Target, a tRNA-specific adenosine deaminase from Gordonia (possibly a single domain of it): MSPDDHDDVHLRRAIELAAAARARGDHPFGSLLVAPDGGVVAEGMNTVDTAGDPTGHAETNVVRAVGHLDPAARAGLTLYTSTEPCAMCAGAIYWAGIGTVVYALGEDELREMTGDDPANPTLAMPCRRIFEAGSRPIVVRGPFALDAARGVHAGFWQHS

Starting design, a 63-residue minibinder: QLPSSDEQLDGIIYIAQMVDKLKKEGSLSEEDKKRIKELRELLKQNERAYNAVKDAIEMLLNQ

Predicted structure:
């Protein structure tokens, strides 16, 4: 399914950030937070390798950047991310109080690309399952069929 | 004159793939370098896109 024009613009930016992360030596993941008026509040990239932080995922980095906002402002934000948040990032998004998550590439589709290689550990847990365990609603949209969401990973997971 | 969002995204993905190629193969072809130079000029039209990959571009072109 294709995203609407508003989601398309921000998902493409998330993928652009994913490609930038890859280009500088990190994993290909990008995220951004958008306010209800359409303003981009924060952008984040994977920093696992360049920061030496195994938890430095794009979603986690970007939600940490908005801790200064009050809870109502964070609840109004939409997180756009190139790939479905893993269980760690879903927890971070939940505790940050983010109201909406939109993702392009599904975790299941990513797992097909990472394969059985032990150098590419996986955690098969849909983000919706994590959010359903919470006491607050989080709106989730995705996956969306954007060729670039898959393309930014091409060749990356082979013997990385 | 302004590149489409698709062209910018494809360009940044290509830069990332060229970093992988250099790392794996040790060199870039003259065609690769020509394409990277063209992408640098295209991406400079969008400061946010260019700043995201400018260090990678300069590293690739110094090979």

The site was mostly helical, comprising the target's stretch from Asp8 to Gly25, Glu43 on a neighbouring strand, and a patch from Ala148 to Ala154. The starting binder met it with helices 1 and 3. Binder Leu9, Ile12, Ile13, Ala16, Val19, Val53 and Ala56 supplied packing, while binder Asp6, Asp20 and Arg48 formed salt bridges with target Arg12, Arg22 and Glu43, respectively.

All structures and binding outcomes described here were computed, and none was measured in an assay. Every mutation was in the binder, and each candidate was built from, and compared with, the best design so far.

## Candidate 1

The Ile12Gln+Ala52Leu variant was predicted to bind far more tightly than the starting design. On helix 3, Ala52 had only grazed target Ala20, whereas leucine reached target Arg13, Glu16, Leu17 and Ala20. On helix 1, Gln12 stayed against target Glu16 but lost target Ala19. Leucine's broader coverage plausibly helped, although the two mutations were not separated. Both were carried forward.

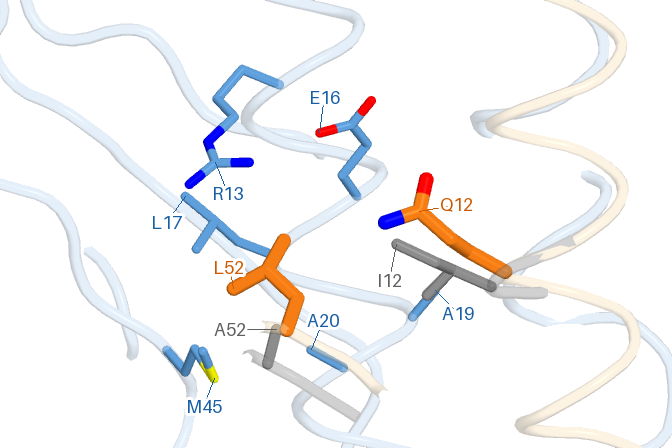
Ala52Leu and Ile12Gln beside target Arg13, Glu16, Leu17, Ala19 and Ala20, with old side chains gray, new ones orange and target residues blue. The close-ups each come from a single predicted structure, whose polar contacts are dashed; the text follows the consensus of the predictions, so the two can differ.

## Candidate 2

With Arg48Glu+Leu52Glu, recognition of the target was expected to deteriorate sharply. Binder position 48 escaped the like charge of target Arg13 but lost its salt bridge to target Glu43. Glu52 paired with target Arg13, yet lay near the acidic target Glu16 and Glu43. Repulsion and lost packing probably outweighed the new pairing.

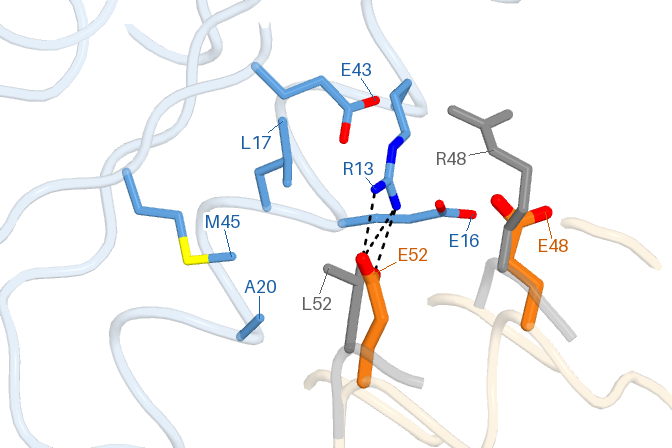
Leu52Glu and Arg48Glu with target Arg13, Glu16 and Glu43.

## Candidate 3

The Ala16Gly+Leu52Phe variant was predicted to be much less able to bind. Removing the methyl group at binder position 16 left only slight contact with target Arg22 and Ala23, and glycine also tends to destabilize helices. Phe52 kept three of leucine's partners but lost target Arg13. Either change could have been responsible.

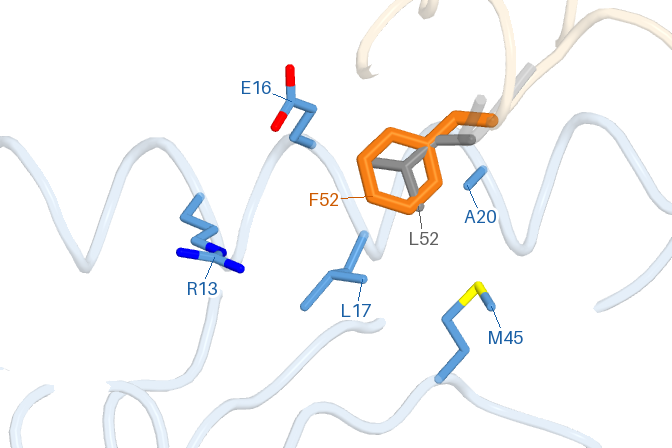
Leu52Phe with target Arg13, Glu16, Leu17 and Ala20.

## Candidate 4

With Ala16Arg+Gln17Phe, the binder's modelled grip was far worse. No reliable bound arrangement emerged, so the new contacts were unknown. Binder Ala16 had nestled against target Arg22 and Ala23, where a long, positive side chain might be both crowded and repelled. Binder Gln17 had made only glancing contacts.

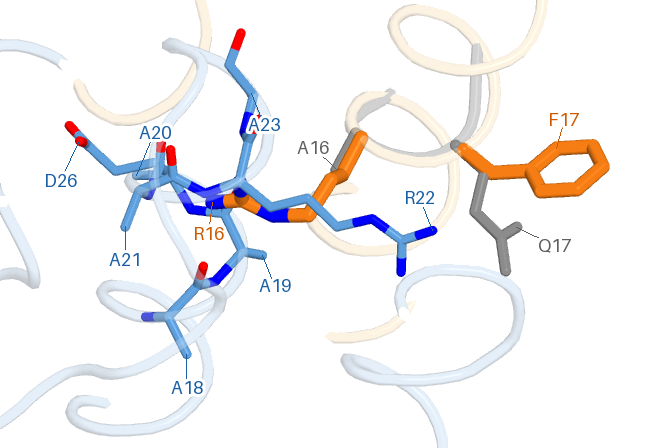
Ala16Arg and Gln17Phe, laid onto the earlier design's pose, near target Ala19, Arg22 and Ala23.

## Candidate 5

As a result of Val19Leu+Leu52Asp, predicted affinity fell steeply, and the binder could not be placed with confidence. Binder Val19 had rested on target Ala23, and its replacement remained hydrophobic. Aspartate was the more drastic change, putting a short acid where leucine had covered target Leu17 and Glu16, and so was the likelier cause.

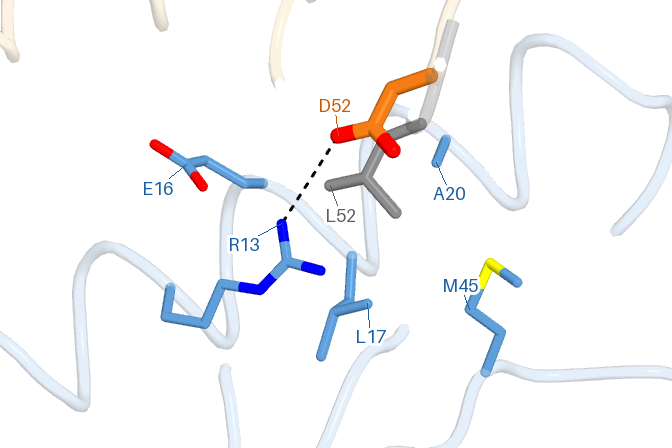
Leu52Asp with target Arg13, Glu16, Leu17 and Ala20.

## Candidate 6

The Asp6Glu+Val19Phe variant was expected to bind much less tightly than the best design so far. Although it kept the negative charge, binder Glu6 lost the salt bridge to target Arg12, suggesting that side-chain length mattered. Phe19 extended from target Ala23 to Arg24 and Gly25, but the wider contact brought no net benefit.

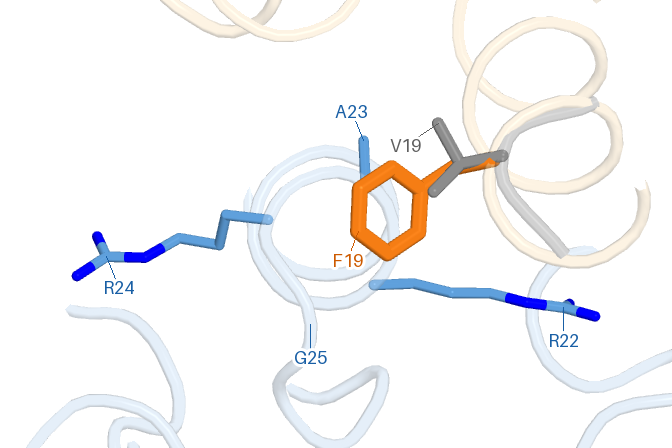
Val19Phe with target Ala23, Arg24 and Gly25.

## Candidate 7

With Ser5Leu+Ile13Leu, predicted recognition deteriorated greatly. Binder Ile13 had lain against target Ala148, Gly151 and Val152, and leucine lost Ala148. Loop position 5 gave up a faint contact with target Arg12, from which binder Leu9 also withdrew. The patch of small, nonpolar residues may have suited isoleucine's branching better.

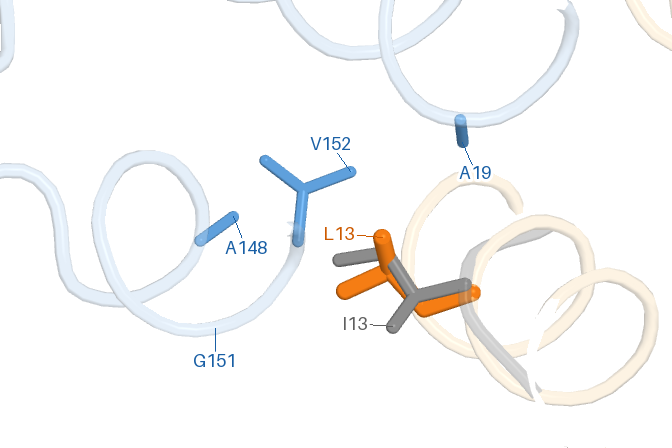
Ile13Leu with target Ala148, Gly151 and Val152.

## Candidate 8

The Ser5Thr+Leu52Ala variant was predicted to be about as able to bind as the best design so far. Ala52 merely brushed target Ala20, and Thr5 had no lasting contact. However, target Glu16 gained a hydrogen bond from binder Ser4 and a salt bridge from binder Arg48, which may have offset the lost packing. The mutations were not kept.

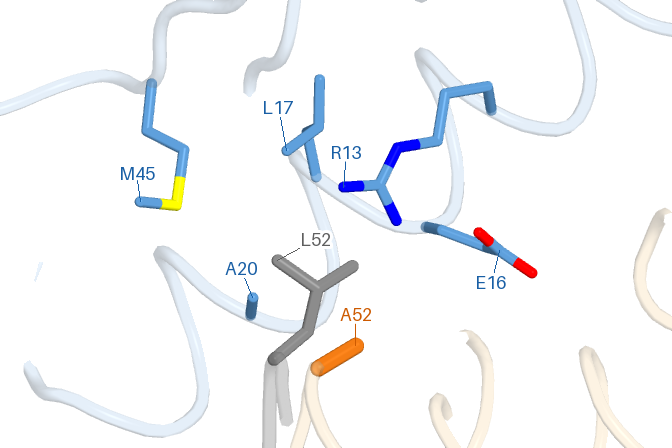
Leu52Ala with target Arg13, Glu16, Leu17 and Ala20.

## Candidate 9

With Leu9Ala+Gln12Phe, the binder was computed to grip far worse. Binder Leu9 had spanned target Arg12, Ile15, Glu16 and Ala148, whereas alanine hardly reached the last two. Phe12, like glutamine, touched only target Glu16. Shrinking a hydrophobic side chain that linked two target helices was the most plausible cost.

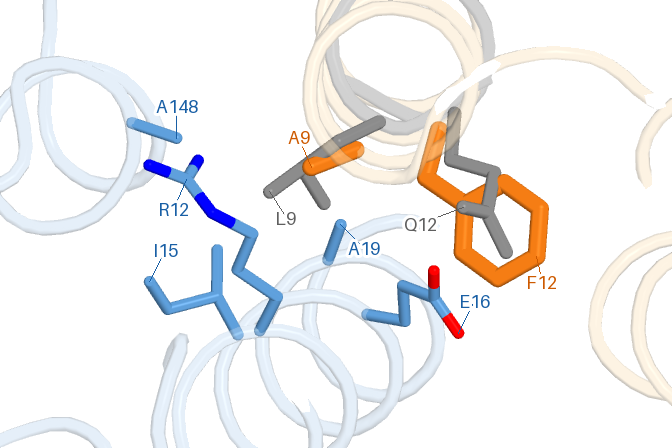
Leu9Ala and Gln12Phe with target Arg12, Ile15, Glu16 and Ala148.

## Candidate 10

As a result of Glu30Lys+Leu52Ala, predicted affinity decreased greatly. Position 30, on binder helix 2, had no persistent target contact before or after. Ala52 again gave up most of leucine's packing, and binder Arg48 again paired with target Glu16. The Ser4 hydrogen bond of candidate 8 was not gained, but the contacts did not fully explain so different an outcome.

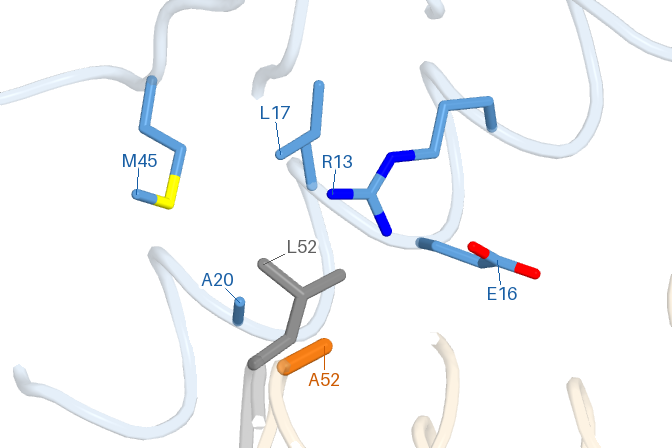
Leu52Ala beside target Arg13, Glu16, Leu17 and Ala20.

## Candidate 11

The Gln8Asn+Val19Phe variant was expected to bind less tightly. Binder Gln8 had hydrogen-bonded to target Glu16, a bond that the shorter asparagine did not make. Phe19 once more spread across target Ala23, Arg24 and Gly25. It had now appeared in two disfavoured candidates, though each had also lost a polar interaction.

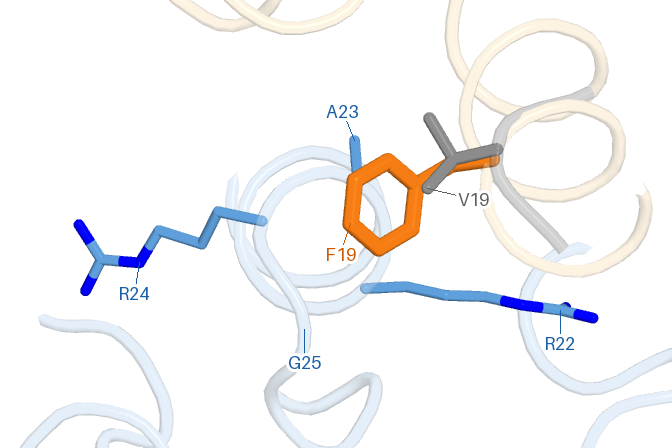
Val19Phe beside target Ala23, Arg24 and Gly25.

## Candidate 12

With Leu9Phe+Leu52Val, recognition was predicted to deteriorate markedly. Phe9 retained target Ile15 and Ala148 but lost Arg12 and Glu16, and nearby binder Ile13 lost target Ala148 and Gly151. The rigid ring may have disturbed the seating of helix 1. The shorter Val52 reached only target Glu16 and Ala20.

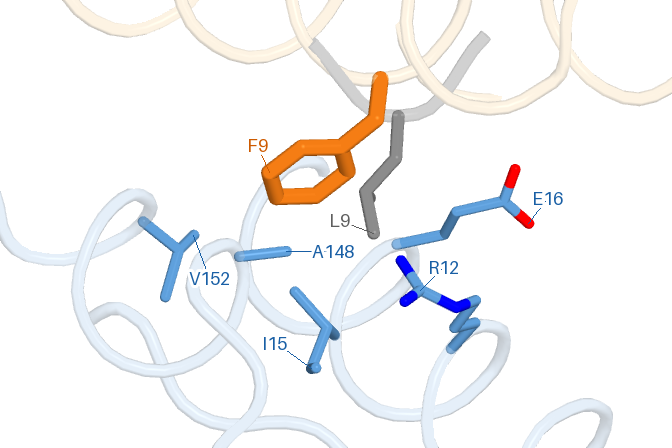
Leu9Phe with target Arg12, Ile15, Glu16 and Ala148.

## Candidate 13

The Gln12Lys+Leu52Val variant was predicted to be far less able to bind, and no dependable complex was obtained. Lysine might in principle have paired with target Glu16, which binder Gln12 had touched, while valine offered less reach than leucine. Without trustworthy contacts, the cause remained open.

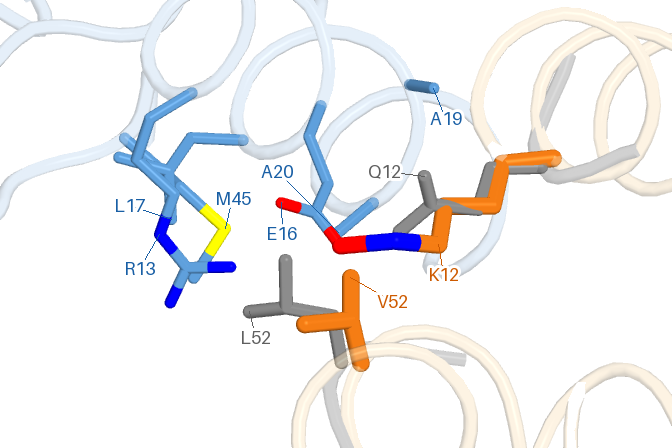
Leu52Val and Gln12Lys with target Arg13, Glu16, Leu17 and Ala20.

## Candidate 14

With Gln8Asn+Leu9Lys, the modelled grip was much worse, and the binder's position was again uncertain. The mutations shortened a hydrogen-bonding partner of target Glu16 and put a charge where leucine had met target Ile15 and Ala148. Lysine probably suited that nonpolar surface poorly, particularly with target Arg12 alongside.

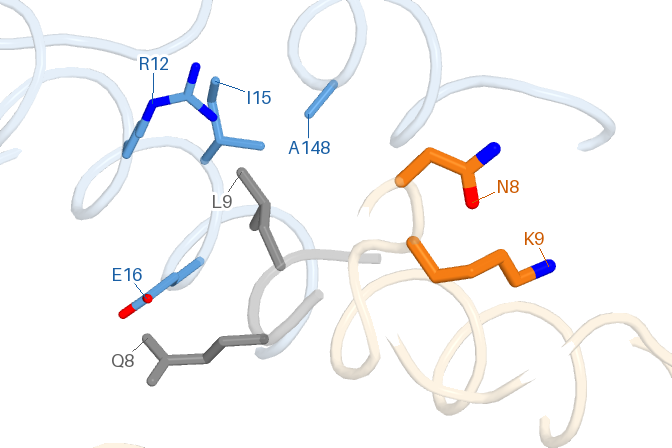
Leu9Lys and Gln8Asn, laid onto the earlier design's pose, near target Arg12, Ile15, Glu16 and Ala148.

## Candidate 15

As a result of Asp6Asn+Gln12Arg, computed affinity dropped sharply. Binder Asn6 reduced the salt bridge with target Arg12 to a hydrogen bond, while the binder's new Arg12 formed a salt bridge with target Glu16. The exchange was evidently unfavourable, perhaps because an acid was needed at position 6 or because the added arginine approached an already arginine-rich helix.

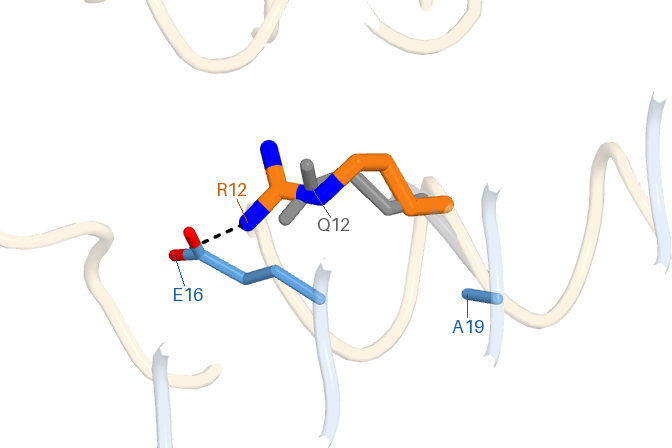
Gln12Arg with target Glu16 and Ala19.

## Candidate 16

The Ile13Met+Gln17Thr variant was expected to bind less tightly. Met13 kept target Ala148 and Val152 but lost Gly151, and Thr17 lost glutamine's light contacts with target Arg22, Gly151 and Ala154. Binder Leu9 also left target Arg12. Like leucine earlier, methionine appeared to cover this patch less completely than isoleucine.

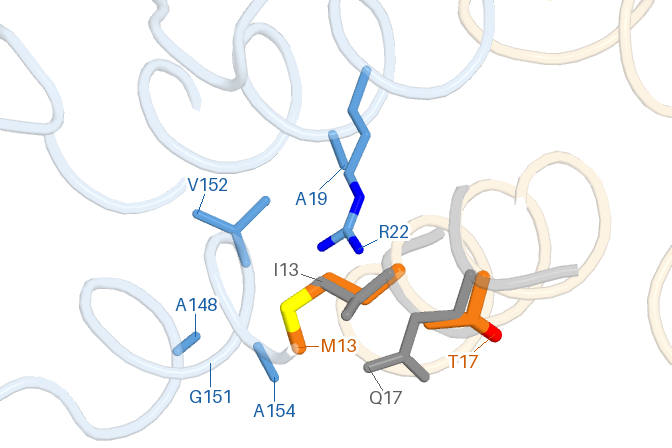
Ile13Met and Gln17Thr with target Arg22, Ala148, Gly151, Val152 and Ala154.

## Candidate 17

With Glu30Lys+Ala56Ile, recognition was predicted to improve. Binder Ala56 had scarcely touched target Ala23, whereas isoleucine lay against both Ala23 and Arg24. Elsewhere, binder Pro3 met target Val9 and Arg12, and the backbone of binder Ser4 hydrogen-bonded to that arginine, although binder Leu9 lost target Glu16. Lys30 stayed clear of the target, making Ile56 the likelier contributor. Both mutations were carried forward.

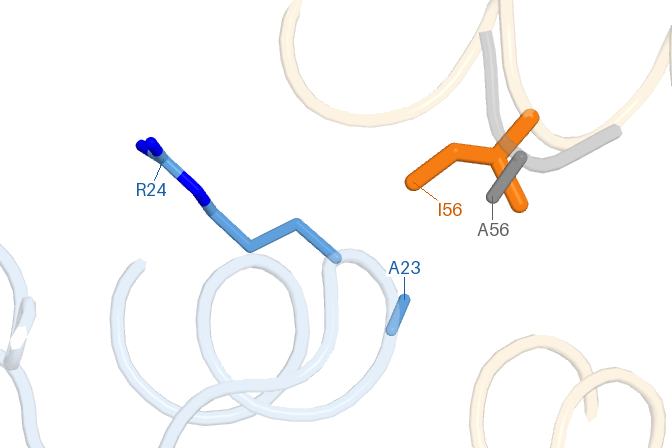
Ala56Ile with target Ala23 and Arg24.

## Candidate 18

The Gly11Ala+Ile56Ala variant was predicted to be less able to bind than candidate 17, now the best design so far. Binder position 11 had no stable target contact in either form. Ala56 retained target Ala23 but lost Arg24, and the newly gained Pro3 and Ser4 backbone contacts disappeared. This supported a benefit from the larger side chain at position 56.

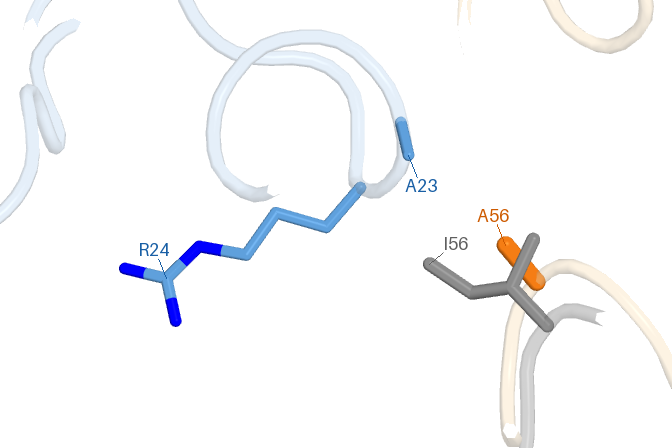
Ile56Ala with target Ala23 and Arg24.

## Candidate 19

With Lys23Trp+Ile56Val, the binder was computed to grip far worse. Val56 also fell short of target Arg24, and Trp23 lost lysine's slight contact with target Gly25. Binder Pro3 disengaged, and binder Ser4 lost its hydrogen bond to target Glu16. Since the decline exceeded that seen with Ala56, the tryptophan may have carried its own cost.

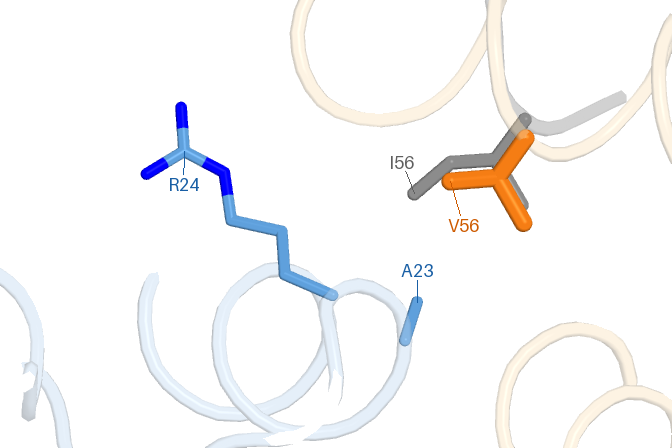
Ile56Val with target Ala23 and Arg24.

## Resulting design and target preferences

The best design overall was candidate 17, carrying Ile12Gln+Glu30Lys+Ala52Leu+Ala56Ile: QLPSSDEQLDGQIYIAQMVDKLKKEGSLSKEDKKRIKELRELLKQNERAYNLVKDIIEMLLNQ

Its interface was modelled with confidence, and it was predicted to bind far better than the starting design.

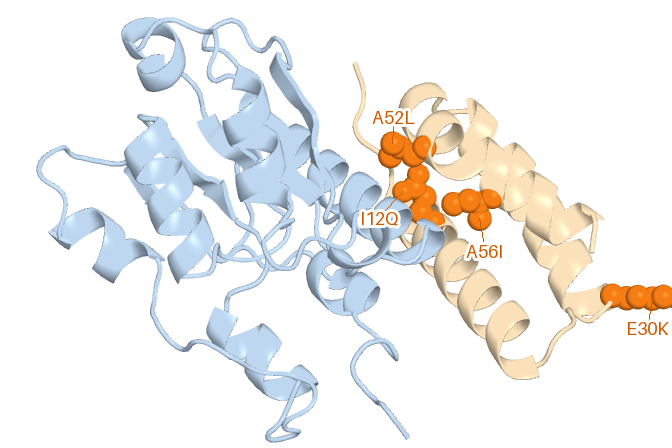
The whole final complex, with the target pale blue, the binder pale orange and side chains that differ from the start as orange spheres.

Because mutations always came in pairs, preferences at single positions remained inferences. The predictions favoured aliphatic side chains matched to the space available. On binder helix 1, these were Leu9 against target Arg12, Ile15 and Ala148, Ile13 against target Ala148, Gly151 and Val152, and the small Ala16 and Val19 near target Ala23. On helix 3, they were Leu52 across target Arg13 to Ala20, Val53 against target Ala20, and Ile56 reaching target Arg24. Alanine at position 52 was tolerated in one of two later pairings.

Around this packing, the favoured design kept salt bridges from binder Asp6, Asp20 and Arg48 to target Arg12, Arg22 and Glu43. It also had neutral Gln12 beside target Glu16, and Pro3 and Ser4 engaging the target from the N-terminal loop.

The predictions disfavoured candidates with acids at binder position 52, positive charges at 9, 12 or 16, aromatic rings at packing positions, or replacements for Asp6 or Ile13. A new salt bridge or wider contact generally did not pay when established interactions were lost alongside it.